# Reading a minibinder's interface with a nucleotidyltransferase

Target, a nucleotidyltransferase from Pseudomonadota (possibly a single domain): MRPSVAINLKRAAVRELANRFHTANPRIFGSVLHGTDQDGSDLDVLVDALPGTTLFDLGGLQAELEDLLGVRVDVLTPGDLPPKIRDRVLAEAQPV

Starting minibinder, 87 residues: PTPLEQLRALLEKLDEIGRAYLEMPKMDPKVAEAVRRTVRPRLDYIQEHLEDIEREQGPFSEEAKEAIRRLRRLIAEYLEIYKDPGQ

The predicted pose of the binder on its target:
Amino acid sequence: MRPSVAINLKRAAVRELANRFHTANPRIFGSVLHGTDQDGSDLDVLVDALPGTTLFDLGGLQAELEDLLGVRVDVLTPGDLPPKIRDRVLAEAQPV
Amino acid sequence: PTPLEQLRALLEKLDEIGRAYLEMPKMDPKVAEAVRRTVRPRLDYIQEHLEDIEREQGPFSEEAKEAIRRLRRLIAEYLEIYKDPGQ
């Protein structure tokens, strides 16, 4: 299944999981944003980590999103993005 | 931020990743697996960020050169140890 199809079916559940794992403002970027996603493409999800959020919280969110959506998911924060692309990704990313 | 500040920020990210690796054997295997899957894209972005700094920013102070060498070594080490569980 294309990641763009999977996310559109489950937007509310994605937002609920983000909240459960101490993150905020889930957004999509990358191939799904630009409409170039194909079967087997990763879904790139950007979240804000709330104070105290750890790699274990982010890893848990990524695993639960993969189970929910049936596609591979990469969960990242703005600080994980290289500065060269960070401002553009933040400006272009679409809320889930 | 200056090149040195960017390099130090990358070292801090690697330090968090290294600490997580040391803690994973103490965790539920399901949690440890989730962390492992999360770390790999972060290592790729750190490597990309370091390569961009090296390509586009310079000349580097001696302190920045040392940071670059340390980053290269740690990225290579972490790519290897996050590939093989429990070694």

The site ran from a target helix bearing Leu55 and Phe56, across a strand spanning Val73 to Leu76, to a stretch from Gly79 to Ile85. The binder's first helix lay mainly against target Leu55 and Phe56, while its second helix crossed the whole site.

All structures and outcomes here were computed from models of the interface, and none was measured. Each round compared one mutation with the parent, the best design up to that point.

## The first helix

Round 1 made Glu16Ser, shortening a binder side chain that rested on target Leu55. The result was a predicted loss, and the parent stayed. The variant could not be placed reliably on the target, so its contacts were unknown, but serine may have been too short to cover the leucine as glutamate's carbon stem had.

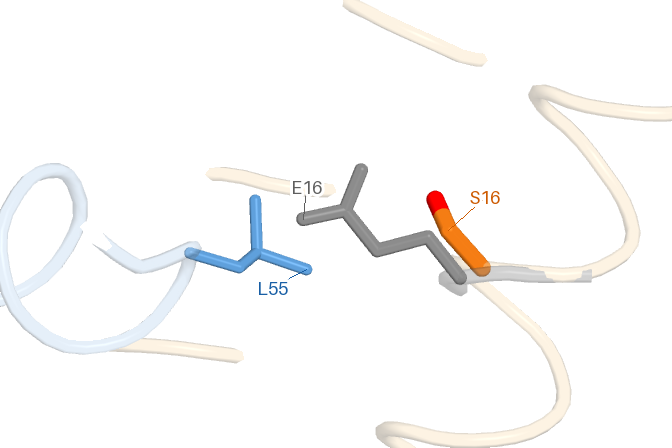
Glu16Ser beside target Leu55, with the old side chain in gray, the new one in orange and the target in blue. These views use one predicted model apiece and draw its polar contacts as dashes; some don't hold up in repeat predictions, and the text doesn't count them.

Round 2 tried Lys13Ser, where the lysine hydrogen-bonded to the backbone of target Gly79. This too gave a predicted loss and was dropped. The modelled complex was uncertain, though serine plausibly lacked the reach to keep that bond.

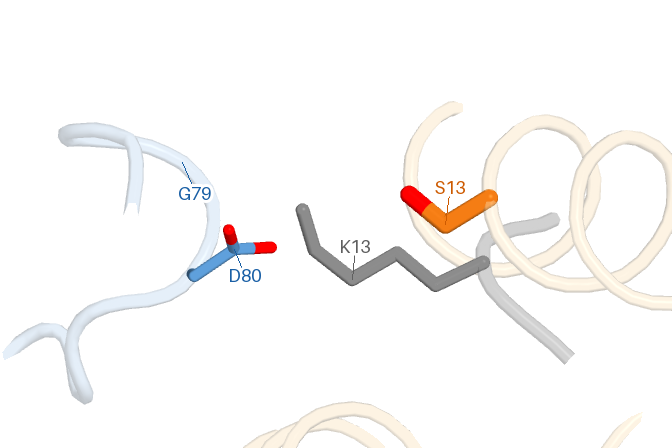
Lys13Ser near target Gly79 and Asp80.

## Along the second helix

In round 3, Val35Asn replaced a valine that sat against target Phe56. A predicted loss left the parent in place. No dependable binding geometry emerged, but an amide is generally costly to bury against a nonpolar ring without hydrogen-bond partners.

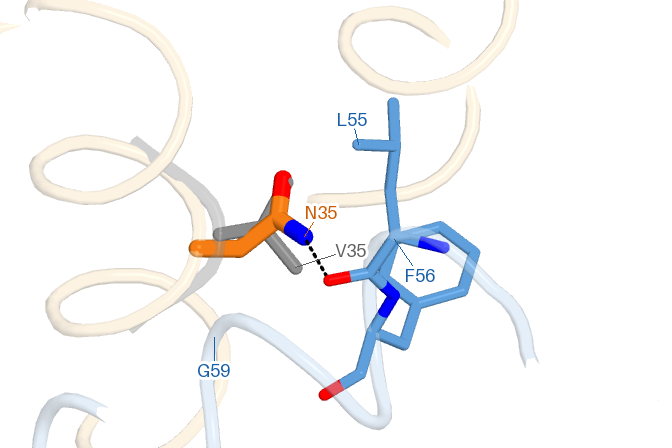
Val35Asn with target Leu55, Phe56 and Gly59.

Round 4 introduced Arg42Asn. The arginine leaned on target Leu55 and Asp80, formed a salt bridge with that aspartate and hydrogen-bonded to the backbone of target Val75. The mutation was set aside after a predicted loss. Its new contacts were unclear, but a short, neutral side chain was unlikely to do all those jobs.

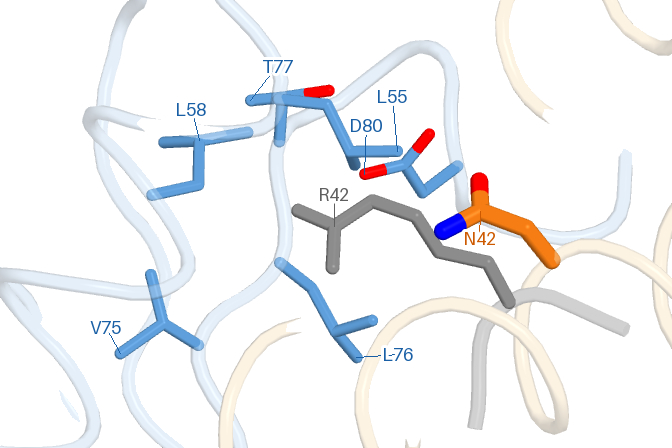
Arg42Asn among target residues including Leu55, Val75 and Asp80.

Round 5 exchanged the same arginine for a hydrophobic residue, Arg42Val. Again there was a predicted loss, and arginine stayed. This complex was also uncertain, but together the two substitutions suggested that the position needed arginine's length, charge or both.

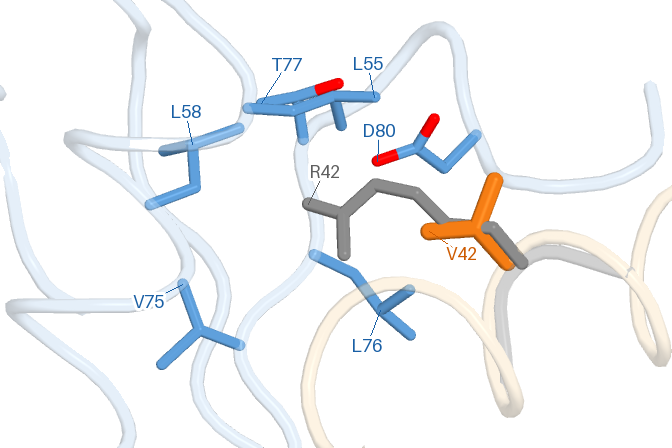
Arg42Val laid onto the parent's pose, near target Leu55, Val75 and Asp80.

His49Leu, in round 6, altered a residue touching target Pro83. It brought a predicted loss and was not kept. With no trustworthy placement of the variant, the contacts offered no explanation.

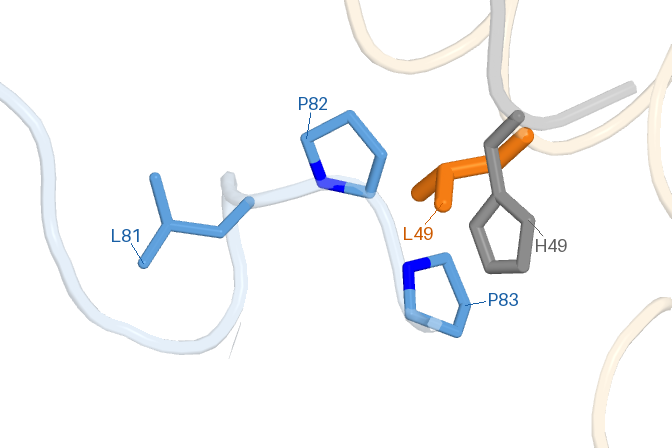
His49Leu beside target Leu81, Pro82 and Pro83.

Round 7 made Pro41Ile, at a proline with no consistent target contact. The predicted gain was large, and this variant became the parent. Ile41 packed against Asp74 and Leu76 on the target strand, and binder Val31 gained contact with target Gly60. Isoleucine probably covered strand surface that proline had left open. Removing proline may also have steadied the helix by restoring a backbone hydrogen-bond donor.

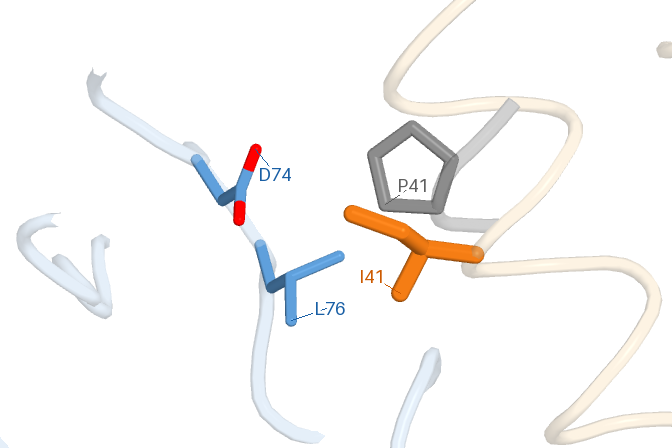
Pro41Ile with target Asp74 and Leu76.

Round 8 enlarged the valine next to target Phe56 through Val35Leu. A predicted loss followed, so valine remained. Leucine reached target Leu55, Phe56 and Gly59, but binder Ala34 shifted from target Gly59 to Ala63, binder Ala20 left target Phe56, and binder Arg37 lost its hydrogen bond to the backbone of target Val73. The extra bulk seemed to displace its neighbors. Considered with the asparagine variant, this pointed to a position suited to something small and nonpolar.

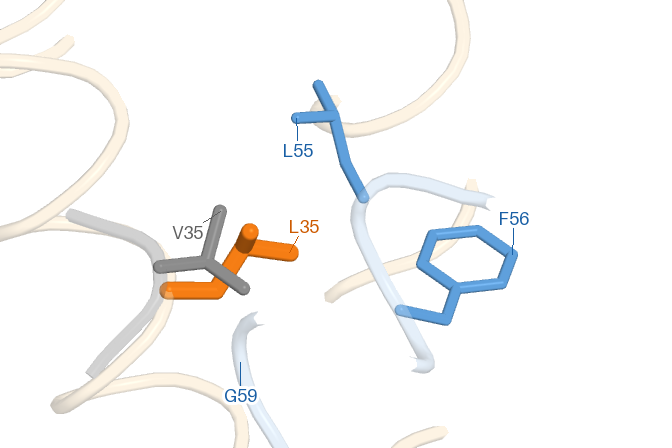
Val35Leu with target Leu55, Phe56 and Gly59.

In round 9, Glu48Ile changed a glutamate lying against target Pro82. It produced a predicted gain and joined Pro41Ile in the parent. Ile48 kept the proline contact and binder Tyr45 now reached target Ile85, although binder Asp52 lost its salt bridge to target Lys84. A hydrocarbon side chain likely matched the nonpolar proline ring better than a charged one.

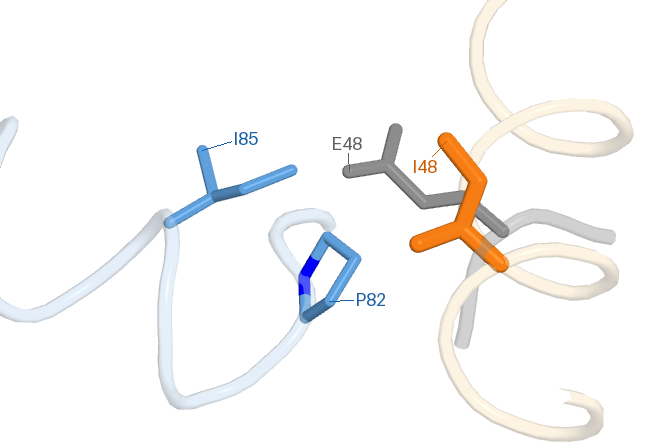
Glu48Ile near target Pro82 and Ile85.

## Around target Leu55 and Phe56

Round 10 returned to the glutamate on target Leu55 with Glu16Ile. The outcome was a predicted gain, and the mutation was carried forward with the previous two. Isoleucine touched the same leucine, so the benefit probably lay in the quality of the contact: it offered more nonpolar surface than glutamate, whereas serine had offered less.

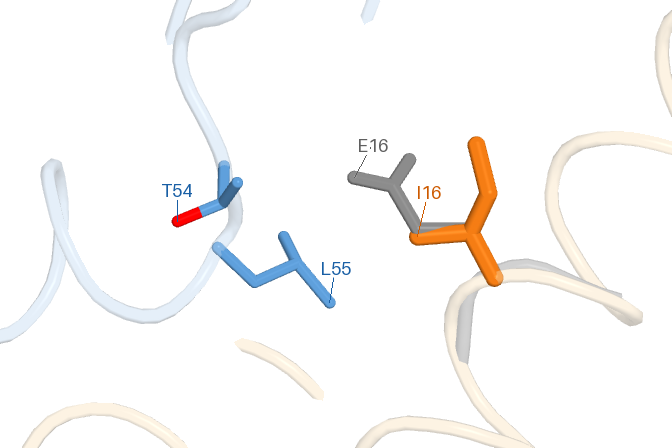
Glu16Ile beside target Thr54 and Leu55.

Val31Ile, in round 11, extended a side chain that met target Phe56 and Gly60. The prediction hardly moved, and the parent was retained. Isoleucine held both contacts, and binder Lys30 picked up target Ala63. There was apparently room for another carbon but little reward for it.

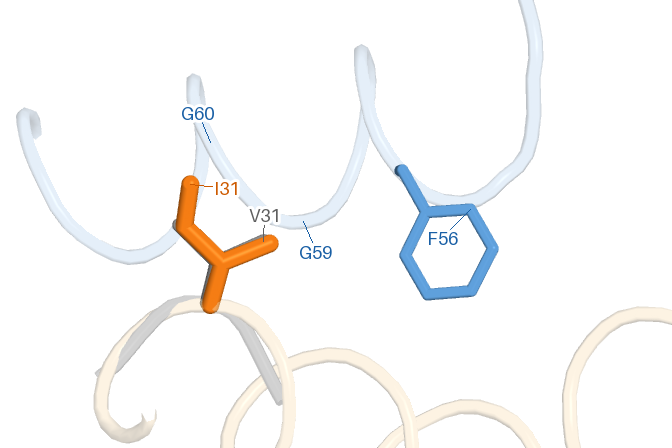
Val31Ile with target Phe56, Gly59 and Gly60.

Round 12 placed Met27Glu in the loop between the binder's first two helices, where methionine lay against target Phe56. A large predicted loss ruled it out. Glutamate made no lasting target contact, binder Ala20 and Met24 came off the phenylalanine, and binder Val31 left target Gly60. New contacts, including one from binder Pro25 to target Phe56, did not compensate. The charge probably disrupted the nonpolar cluster around that ring.

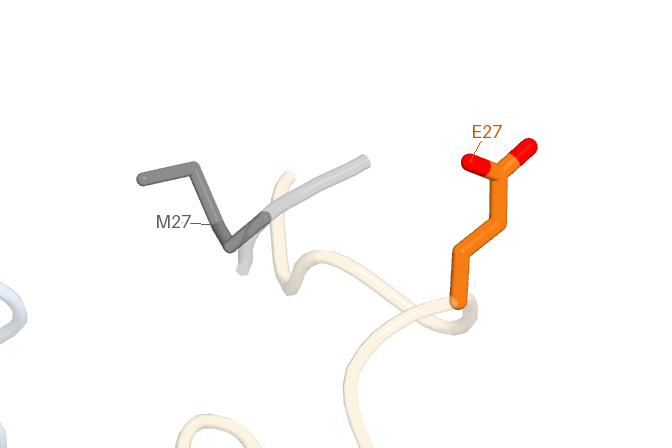
Met27Glu with the old binder laid onto the new pose and no target residue near enough to draw.

Round 13 tried Ile17Met at a first-helix residue that only grazed target Leu55. Predicted binding was essentially unchanged, so isoleucine stayed. Methionine brushed the leucine just as lightly, suggesting a peripheral position.

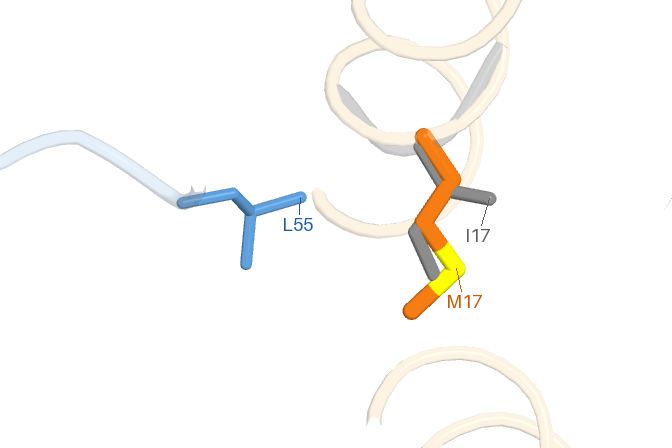
Ile17Met near target Leu55.

## The target strand and the Pro82 region

In round 14, Asp52Asn removed the charge from a second-helix residue in marginal contact with target Lys84. The mutation was neutral in the prediction and was not adopted. Asparagine had no regular target partner, implying that the aspartate's contact had contributed little in this parent.

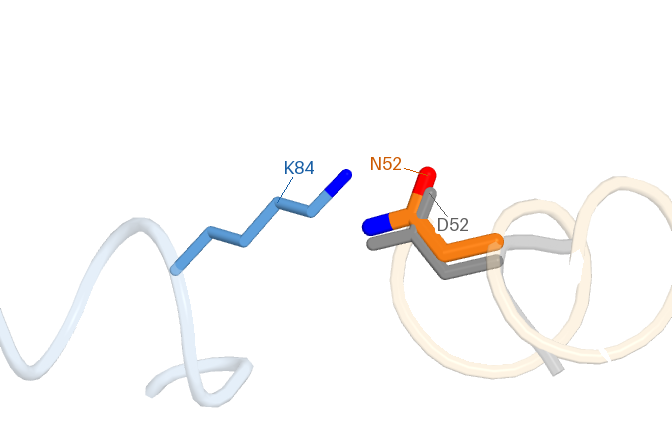
Asp52Asn near target Lys84.

Round 15 made Ile41Arg, replacing the isoleucine on target Asp74 and Leu76. The predicted loss was large, and the parent stood. Arginine formed salt bridges with target Asp44 and Asp74 and still touched target Leu76. However, binder Arg42 lost both its hydrogen bond to the backbone of target Val75 and its contact with target Leu76, and binder Arg37 no longer packed against target Arg72. Binder Lys13 and Arg55 also came near like charges, target Arg86 and Lys84 respectively. These disturbances seemed to outweigh the salt bridges and a new hydrogen bond from binder Thr38 to target Gln62.

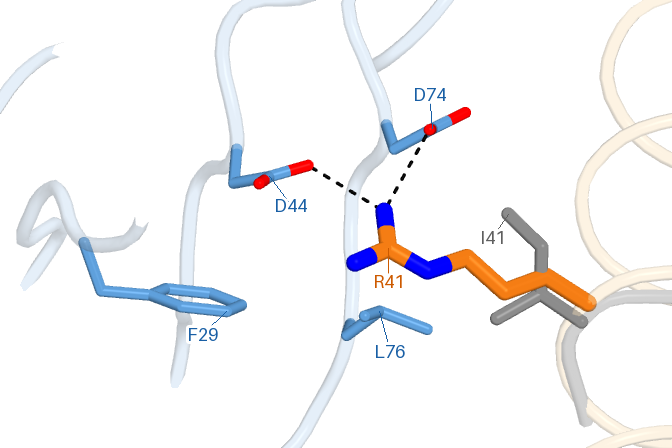
Ile41Arg with target Phe29, Asp44, Asp74 and Leu76.

His49Thr, in round 16, replaced a histidine that by then touched target Pro82 and Pro83. It came out about level with the parent in the prediction, and histidine was kept. Threonine retained only target Pro83, binder Tyr45 lost target Ile85, and binder Lys13 approached target Arg86. A polar residue might suit this position better than leucine, although the two substitutions were made in different parents.

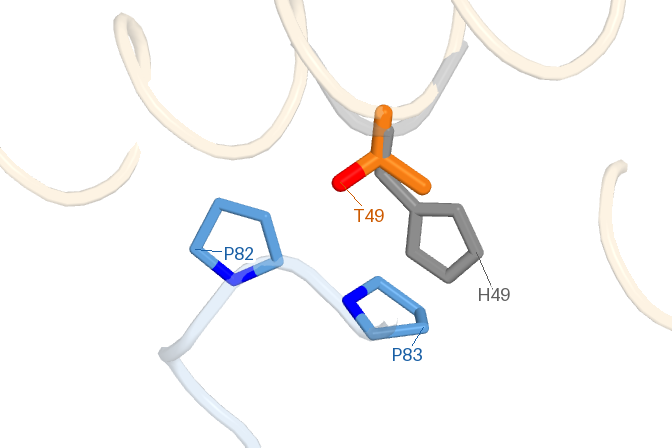
His49Thr beside target Pro82 and Pro83.

## The whole interface

The best design in the series was Glu16Ile/Pro41Ile/Glu48Ile, with a large predicted gain over the start and a confidently modelled interface.

Its sequence: PTPLEQLRALLEKLDIIGRAYLEMPKMDPKVAEAVRRTVRIRLDYIQIHLEDIEREQGPFSEEAKEAIRRLRRLIAEYLEIYKDPGQ

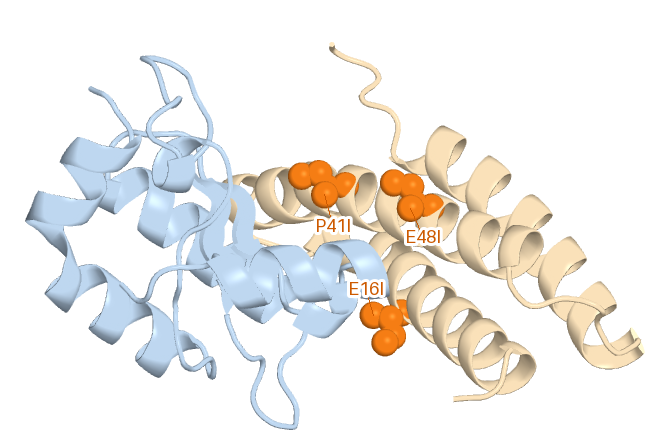
The final complex, with the target in pale blue, the binder in pale orange and the side chains of Glu16Ile/Pro41Ile/Glu48Ile as orange spheres.

The predictions favored nonpolar side chains, here isoleucine, at three binder positions: 41 over the target strand at Asp74 and Leu76, 16 on target Leu55, and 48 on target Pro82. Around target Phe56, they favored keeping binder Met27 and the compact Val35. They also preferred long, basic residues where the target offered backbone partners or a carboxylate, with binder Lys13 reaching target Gly79 and binder Arg42 engaging target Val75 and Asp80. Binder positions 17, 31 and 52 tolerated conservative changes, and 49 accepted threonine.

The models disfavored shortening binder residues 13 or 42, serine at 16, glutamate at 27, added polarity or bulk at 35, and leucine at 49. At 41 they disfavored both proline and arginine, preferring a side chain that covered the target strand while leaving its neighbors' contacts intact.